The target is the putative catalytic core domain-containing protein of NTP pyrophosphohydrolase MazG from Leeuwenhoekiella sp.

Target sequence: MDDNLKKVTESHTKIVEDCLKERVRQNEKFGWNRYHHPAEWLMILGEEVGEVNEEGVNYTFSDNEAKQLKALKDMRTELVQVAAVAMAMIEDLDDHHLPIYKHIDKNDTN

Starting antibody Fv, numbered sequentially along its heavy (H:) and light (L:) chains, with target residues left unprefixed: VH: QVQLVQSGAEVRKPGASVKVSCKASGDSFRNSGISWVRQAPGQGLEWMGGIHPLYGVTNYAQAFQGRVTITANESTSTAYMELSSLRSEDTAIYYCARGKNGQRKFHYWGAGTLVTVSS VL: DIQMTQSPSTLSASIGDRVTITCRASEGVIRRLAWYQQKPGKAPKLLIYKADYLESGAPSRFSGSGSGTDFTLTISSLQPDDFATYYCQQYEYYPYTFGGGTKLEIK

Co-folded model of the target and the binder:
Amino acid sequence: MDDNLKKVTESHTKIVEDCLKERVRQNEKFGWNRYHHPAEWLMILGEEVGEVNEEGVNYTFSDNEAKQLKALKDMRTELVQVAAVAMAMIEDLDDHHLPIYKHIDKNDTN
Amino acid sequence: QVQLVQSGAEVRKPGASVKVSCKASGDSFRNSGISWVRQAPGQGLEWMGGIHPLYGVTNYAQAFQGRVTITANESTSTAYMELSSLRSEDTAIYYCARGKNGQRKFHYWGAGTLVTVSS
Amino acid sequence: DIQMTQSPSTLSASIGDRVTITCRASEGVIRRLAWYQQKPGKAPKLLIYKADYLESGAPSRFSGSGSGTDFTLTISSLQPDDFATYYCQQYEYYPYTFGGGTKLEIK
Repeated sequence: MDDNLKKVTESHTKIVEDCLKERVRQNEKFGWNRYHHPAEWLMILGEEVGEVNEEGVNYTFSDNEAKQLKALKDMRTELVQVAAVAMAMIEDLDDHHLPIYKHIDKNDTN
Repeated sequence: QVQLVQSGAEVRKPGASVKVSCKASGDSFRNSGISWVRQAPGQGLEWMGGIHPLYGVTNYAQAFQGRVTITANESTSTAYMELSSLRSEDTAIYYCARGKNGQRKFHYWGAGTLVTVSS
Repeated sequence: DIQMTQSPSTLSASIGDRVTITCRASEGVIRRLAWYQQKPGKAPKLLIYKADYLESGAPSRFSGSGSGTDFTLTISSLQPDDFATYYCQQYEYYPYTFGGGTKLEIK
């Protein structure tokens, strides 16, 4: 095991746990093994990034440390949602979209 | 300044269709979804559906599924809402609304288009 | 669809009063809850987003609170300009849904 990989793994344990909890919450509300057309996923991702950007504006233009702290905490929450959506998108690509093209992908492996 | 300019008032008979337009200016058309919200006389706000112009993705409220069609023309920065099989209870003001910078909440609203359905 | 229940449907209050309006979601919407003000003949205007952020330009006497399913809008000292109808809206899940509205009347 690369020592740098071990460092990243250790420093990200809490982050990954938060993202996985959000993945579970989303699946309980929307169903497991969701399928979306990639355009729909991109819309969902873009809207979540918009919520992160809003907290960036709230942080940048606040003149109060308590409001700045609140905006950063809310930004962290929104970033967990962005990551959870990206994970769901990768899962849907791997399970439902990429397999359709395996015949083309084999031609590239020579 | 972001502006949403809607088409003028319409009068229709029951069973007809109506198509309302919403032209956006002052911001990138493709950055945010455009929603349609109606309000019958003396009643509350009702979200009908929306489209995201960049992706072409539509969402409709269940009550309007099958009767509403929402489209967008990126080259003219205009969204359209068409409601078919009109009934008298479809008499309402129809607003278009949109968030800023990809956000979901409705920061910008059109002035509304009155659609009157009467026999 | 997520049902949004506002109460009261009508509220009468005097200038200077503290006013509280409530909104309940049929499912958790975390904090993706907005409040709009609408005056007769006008389009709605955004006041509060993410349950408790005041929109730029909205008067500081407006505040919001709540998370999950239970939310409140508070006006700390009612002014004549606050006579309007108020709507909550969840924006966590499609379809987006509005509460039924609260008409605030001045006694």

All structures and binding effects here come from computation, not experiment.

The first step mutates L:tyrosine 93 to isoleucine, and it seems from the prediction that this variant binds about as strongly as the starting design. In CDR-L3, L:Tyr93 rests against Lys29 and Phe30, while isoleucine keeps only Phe30. A smaller hydrophobic side chain appears sufficient here. The starting design remains the baseline.

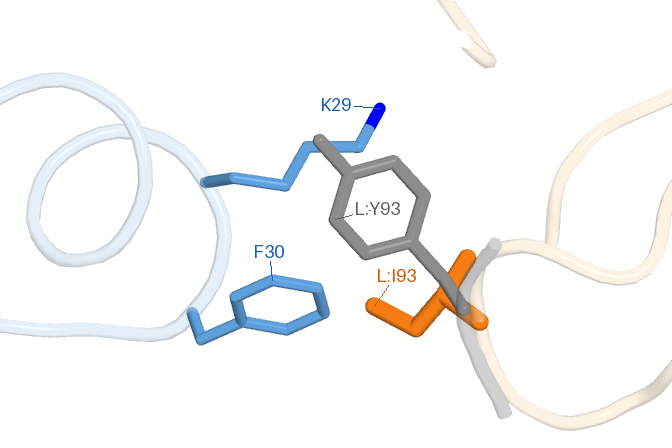
L:Tyr93 to isoleucine beside Lys29 and Phe30, with the old side chain gray, the new one orange and target residues blue. Here and below, any dashes link polar atoms that lie close in one sampled model; the text goes by what most predictions agree on, which may be fewer bonds.

When L:aspartate 52 is mutated to glutamate, predicted binding declines. Both side chains form a salt bridge from CDR-L2 to Lys70, but the longer glutamate also comes near the negative Asp74. L:Tyr53 loses its packing with Glu55 and Lys70, though L:Tyr49 gains some with Asn58. Repulsion and a disturbed neighbor probably account for the decline, and aspartate stays.

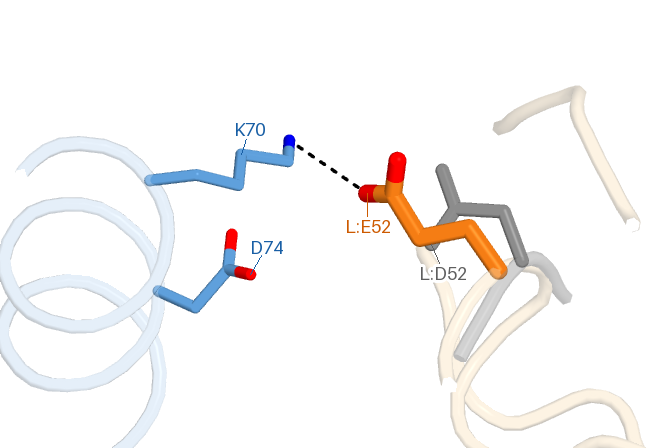
L:Asp52 to glutamate, with Lys70 and Asp74.

Provided H:glycine 102 is changed to asparagine, the antibody's hold is expected to tighten. This CDR-H3 glycine only grazes Gly46 and Glu47. Asparagine lies against Glu47 and hydrogen-bonds to the backbone of Gly46, whose lack of a side chain leaves the helix accessible. The amide seems to make use of an empty space, and H:Asn102 joins the baseline.

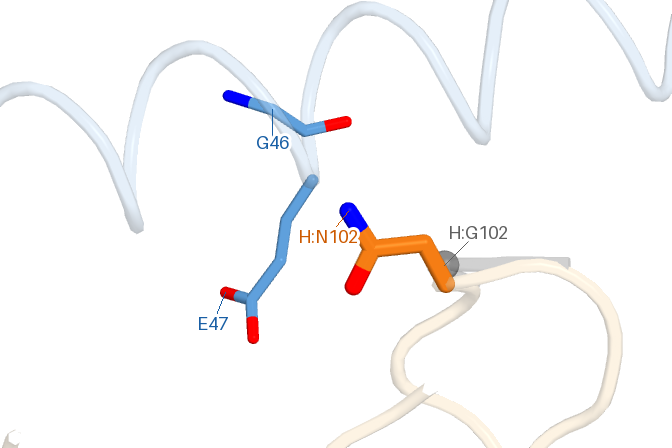
H:Gly102 to asparagine, with Gly46 and Glu47.

The variant with H:valine 57 mutated to alanine seems, in the model, to bind less strongly than the baseline. From CDR-H2, valine covers Ala39, Glu40 and Met43, whereas alanine no longer reaches Ala39. H:Gln103 gains contact with Gly50, but this apparently cannot offset the thinner hydrophobic cover. Valine is retained.

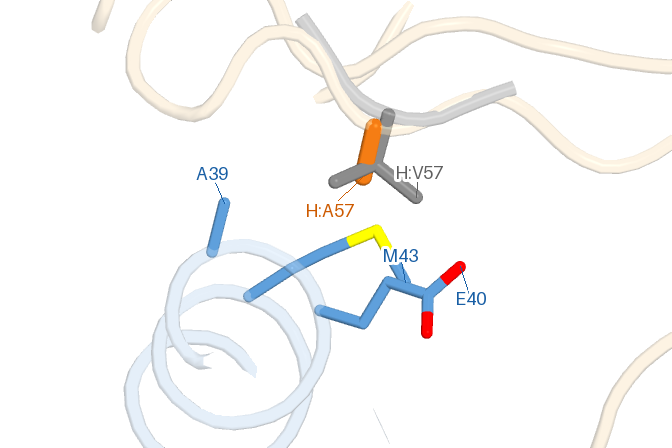
H:Val57 to alanine, with Ala39, Glu40 and Met43.

When H:tyrosine 55 to serine and L:tyrosine 53 to tryptophan are introduced together, computed binding declines. H:Tyr55 in CDR-H2 sits against Leu42 and Met43, while serine just brushes Met43. In CDR-L2, tryptophan keeps the hydrogen bond to Asp74 and adds contact with Ala71, but loses the tyrosine's bonds to Glu55 and Lys70. This step alone cannot divide the cost between them, and neither is kept.

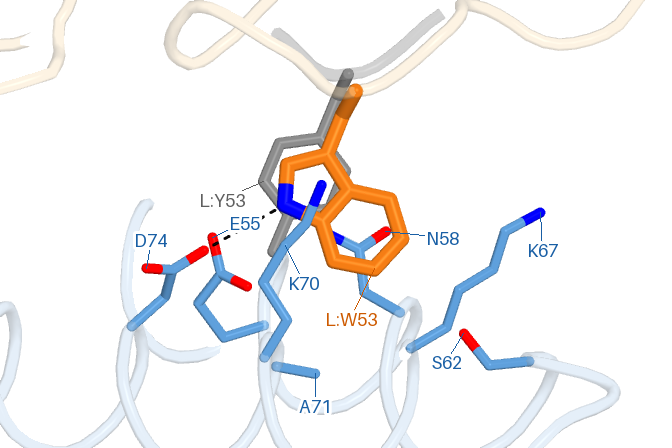
L:Tyr53 to tryptophan, with target residues including Glu55, Asn58, Lys70, Ala71 and Asp74.

With L:tyrosine 53 to tryptophan as the only mutation, the grip on the target is predicted to hold. The indole again lies along Asn58, Lys70 and Ala71 and bonds to Asp74, while L:Lys50 settles against Glu55. Broader packing may make up for the lost hydrogen bonds. This points to H:Ser55 as the likely liability in the previous step. The baseline keeps L:Tyr53.

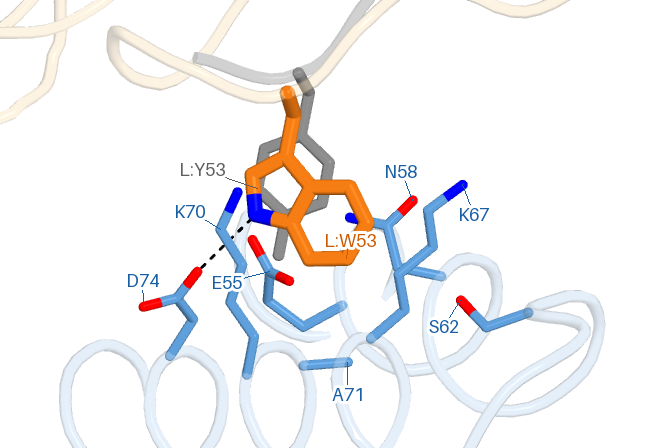
L:Tyr53 to tryptophan, shown among Glu55, Asn58, Lys70, Ala71 and Asp74.

Mutating L:aspartate 52 to proline gives a variant that seems, by computation, to bind far less strongly. Proline touches Lys67 and Lys70 but cannot replace the salt bridge to Lys70. L:Tyr53 also loses its hydrogen bond to Glu55, and H:Lys105 its salt bridge to Glu51. Proline's restricted backbone may distort the loop on top of removing the charge. Aspartate, which fares better than either replacement, stays.

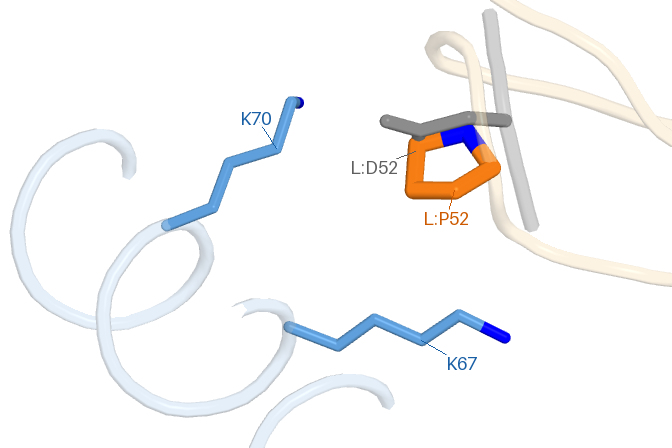
L:Asp52 to proline near Lys67 and Lys70, with the old binder laid onto the new pose.

When H:arginine 104 to lysine and L:glutamate 92 to arginine enter the baseline together, modelled binding holds steady. In CDR-H3, lysine keeps the salt bridge to Glu48, gives up the one to Glu47, and lies against Glu47 and Glu51. In CDR-L3, L:Glu92 pairs with Arg25 but sits near Glu48, while arginine pairs with Glu22 but sits near Arg25. Either charge thus meets both attraction and repulsion. The individual effects are unresolved, and neither mutation is adopted.

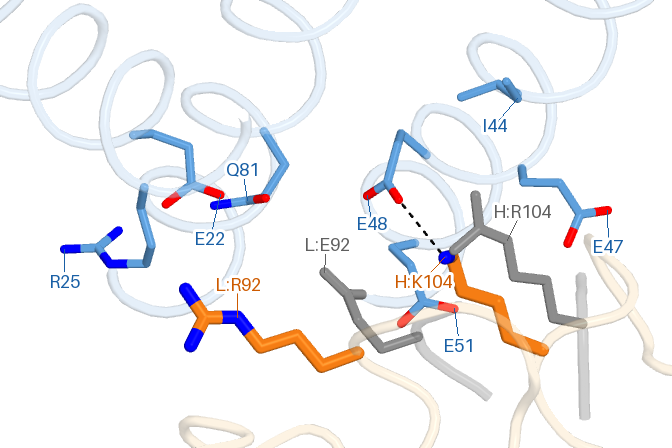
H:Arg104 to lysine and L:Glu92 to arginine, with target residues including Glu22, Arg25, Glu47, Glu48 and Glu51.

Provided H:asparagine 102 to glycine and L:isoleucine 30 to asparagine are both present, the predicted hold loosens. Glycine forfeits the bond to the Gly46 backbone and most contact with Glu47. In CDR-L1, position 30 trades packing against Arg25 for a hydrogen bond to Gln81, and elsewhere H:Lys105 loses its salt bridge to Glu51. Undoing the earlier gain at H:102 could be explanation enough, so the effect of L:Asn30 is uncertain. The baseline is unchanged.

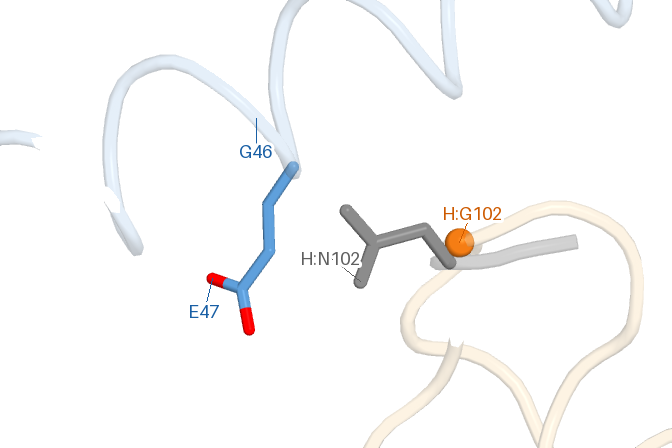
H:Asn102 to glycine, with Gly46 and Glu47.

The H:tyrosine 55 to valine variant appears in the prediction to bind less strongly than the baseline. Where the ring meets Leu42 and Met43, valine only skims Ala39 and Met43. Taken with the serine result, this suggests that the position needs reach and that hydrophobicity alone is not enough. Tyrosine remains.

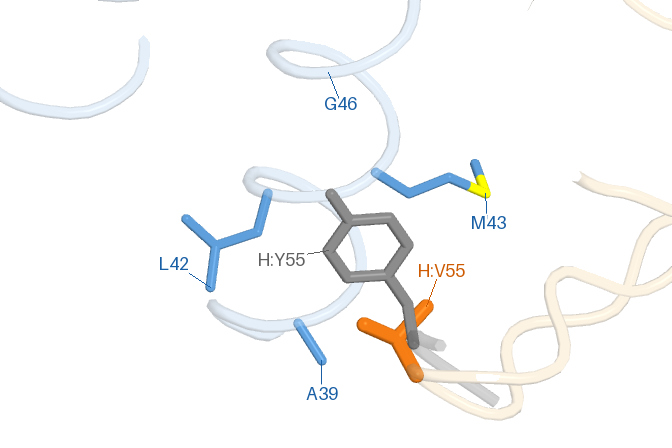
H:Tyr55 to valine, with Ala39, Leu42, Met43 and Gly46.

When H:histidine 52 is replaced by isoleucine, computed binding stays level. The CDR-H2 histidine leans on Met43, while isoleucine makes only glancing contact with Met43 and Glu47. This contact seems less important than those of H:Tyr55 and H:Val57 on the same patch. The mutation is not carried forward.

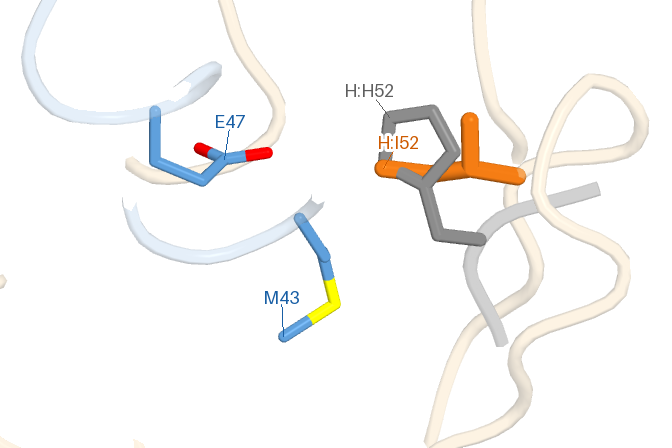
H:His52 to isoleucine, with Met43 and Glu47.

Once L:arginine 32 is changed to leucine, the hold is expected to loosen. From CDR-L1, arginine forms salt bridges with Glu48 and Glu78 and lies against Glu51, which leucine hardly reaches. L:Arg31 takes over the pairing with Glu78, but L:Glu92 loses its salt bridge to Arg25. A side chain with no polar group probably suits this acidic area poorly, and arginine stays.

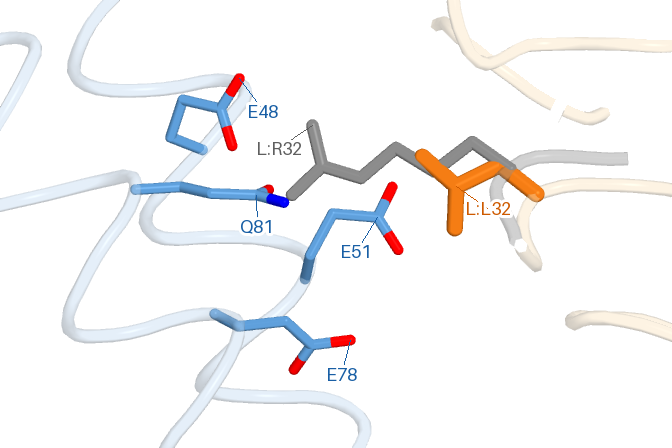
L:Arg32 to leucine, with Glu48, Glu51, Glu78 and Gln81.

It seems from the model that the H:asparagine 101 to phenylalanine variant binds more strongly than the baseline. The CDR-H3 asparagine has only a faint contact with Gly50, whereas the ring spreads over Gly50, Asn53, Glu54 and Val57. Glycine leaves a hollow on a helix surface, and filling it with a flat nonpolar group plausibly explains the gain. H:Gln103 also picks up a hydrogen bond to Glu51, while L:Lys50 loses its salt bridge to Glu54. H:Phe101 enters the baseline.

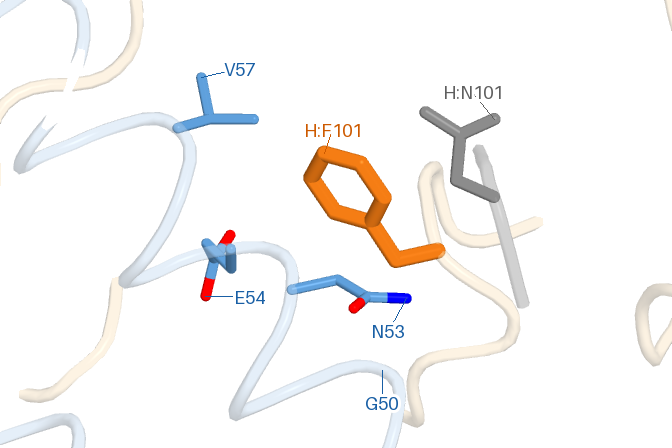
H:Asn101 to phenylalanine, with Gly50, Asn53, Glu54 and Val57.

When H:glutamine 103 is mutated to glycine, predicted binding holds steady. Glutamine lies along Gly50, Glu51 and Glu54 and hydrogen-bonds to both glutamates, while glycine offers just a backbone bond to Glu47. However, H:Asn102 now bonds to Glu51 and to the backbone of Glu47, so CDR-H3 appears able to compensate. The baseline keeps glutamine.

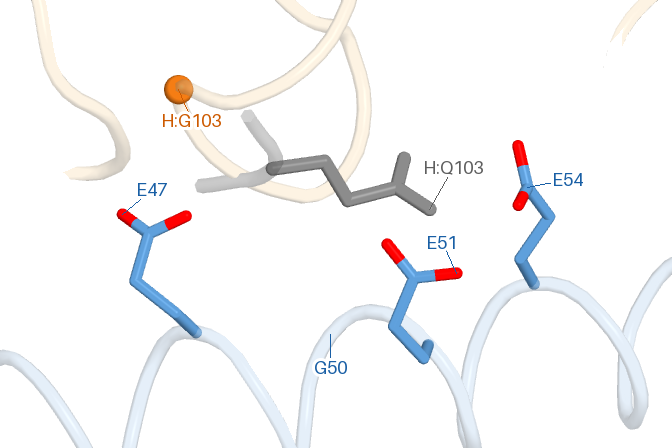
H:Gln103 to glycine, with Glu47, Gly50, Glu51 and Glu54.

Provided H:glutamine 103 becomes arginine instead, the modelled grip will hold. Arginine gives up the glutamine's contacts for a salt bridge and a backbone hydrogen bond to Glu47. H:Asn102 shifts as it does with glycine, and H:Arg104 loses its packing against Glu47. Extra positive charge brings no evident benefit here, perhaps because H:Arg104 already pairs with that glutamate. Glutamine again stays.

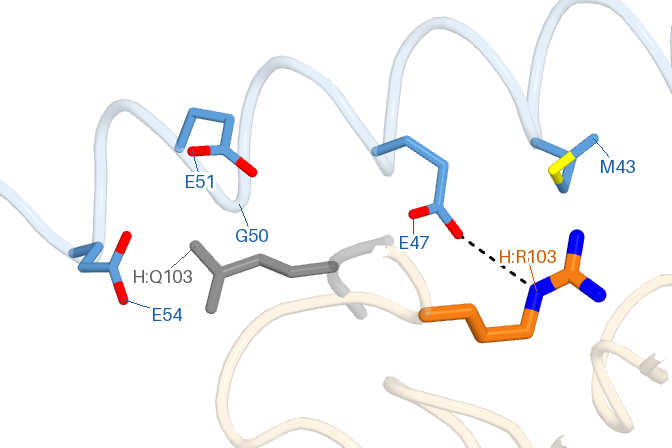
H:Gln103 to arginine, with Met43, Glu47, Gly50, Glu51 and Glu54.

The L:arginine 32 to tyrosine variant seems, as computed, to bind about as strongly as the baseline. The salt bridges to Glu48 and Glu78 disappear, but tyrosine rests against Glu78 and hydrogen-bonds to it and to Gln81. H:Asn102 again takes over Glu51 from H:Gln103. Set beside leucine, this suggests that L:32 needs a long side chain with a polar tip, though not necessarily a charge. Arginine is retained.

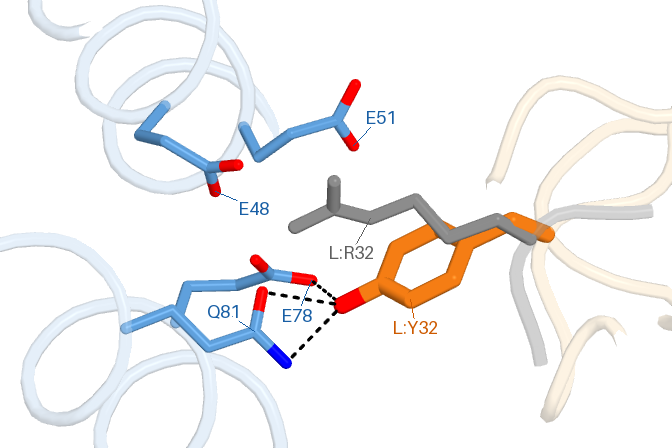
L:Arg32 to tyrosine, with Glu48, Glu51, Glu78 and Gln81.

When L:tyrosine 93 to isoleucine and L:tyrosine 96 to leucine are introduced together in CDR-L3, predicted binding improves. L:Ile93 keeps the packing with Lys29 and Phe30 but loses a hydrogen bond to Arg25. L:Tyr96 only grazes Glu47, and leucine has no stable contact with the target. H:Asn102 bonds to Glu47 and Glu51 as H:Gln103 withdraws, but that shift also occurs in neutral steps, so the contacts do not explain the gain. L:Ile93 alone is neutral on the starting design, which hints at a role for L:Leu96, though it is never tested separately. Both join the baseline.

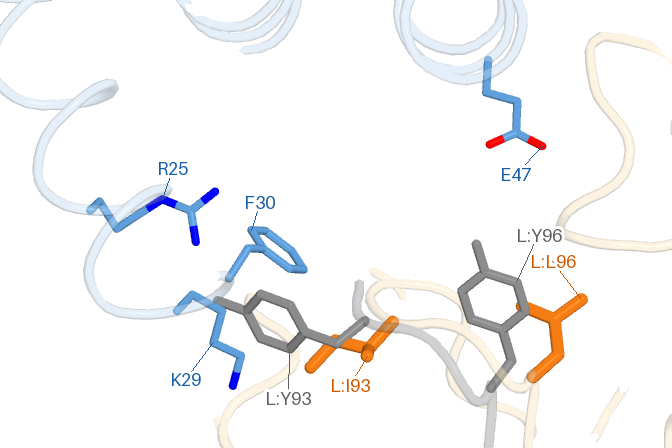
L:Tyr93 to isoleucine and L:Tyr96 to leucine, with Arg25, Lys29, Phe30 and Glu47.

With H:glutamine 103 mutated to glycine on this new baseline, the hold is expected to stay as it is. Both residues now make only marginal contact with Glu47, so removing the side chain appears to cost little. The baseline is unchanged.

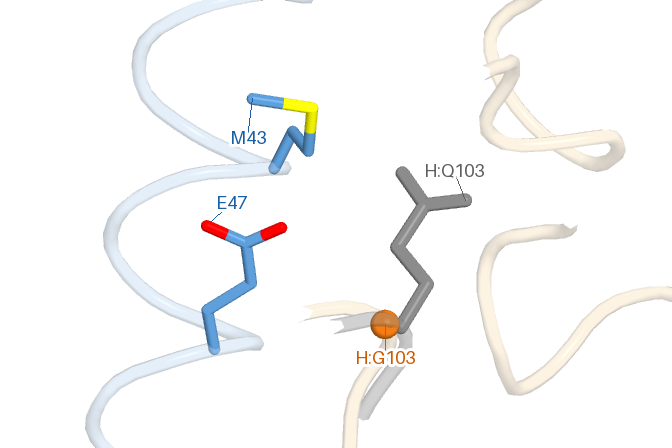
H:Gln103 to glycine, with Met43 and Glu47.

The best design overall carries H:Phe101, H:Asn102, L:Ile93 and L:Leu96. It is predicted to bind far better than the starting design, and its interface is modelled with confidence.

Final sequence: VH: QVQLVQSGAEVRKPGASVKVSCKASGDSFRNSGISWVRQAPGQGLEWMGGIHPLYGVTNYAQAFQGRVTITANESTSTAYMELSSLRSEDTAIYYCARGKFNQRKFHYWGAGTLVTVSS VL: DIQMTQSPSTLSASIGDRVTITCRASEGVIRRLAWYQQKPGKAPKLLIYKADYLESGAPSRFSGSGSGTDFTLTISSLQPDDFATYYCQQYEIYPLTFGGGTKLEIK

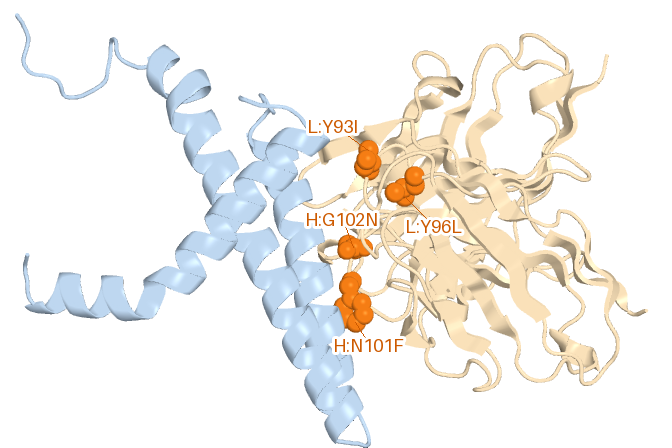
The whole final complex, with the target pale blue, the binder pale orange and side chains that differ from the start as orange spheres.

On this helical, largely acidic surface, the predictions favor a binder that fills the space beside the target's glycines. That means an aromatic ring at H:101, over Gly50 and Val57, and an amide at H:102 that can bond to the helix backbone near Gly46 and Glu47. The hydrophobic patch of Ala39, Leu42 and Met43 is best served by a large ring at H:55 and valine rather than alanine at H:57.

Around these, H:Arg104, H:Lys105, L:Arg31 and L:Lys50 pair with the target's acidic residues, although their individual contributions are untested. The predictions favor arginine or tyrosine at L:32 facing Glu78 and Gln81, the short aspartate at L:52 facing Lys70, and tyrosine or tryptophan at L:53 bonding to Asp74. Isoleucine at L:93, against Lys29 and Phe30, is favored in combination with leucine at L:96. H:52 and H:103 tolerate the substitutions tried without gaining from them.

The changes to avoid, by these predictions, are smaller side chains at H:55 and H:57, glycine at H:102, leucine at L:32, and glutamate or especially proline at L:52.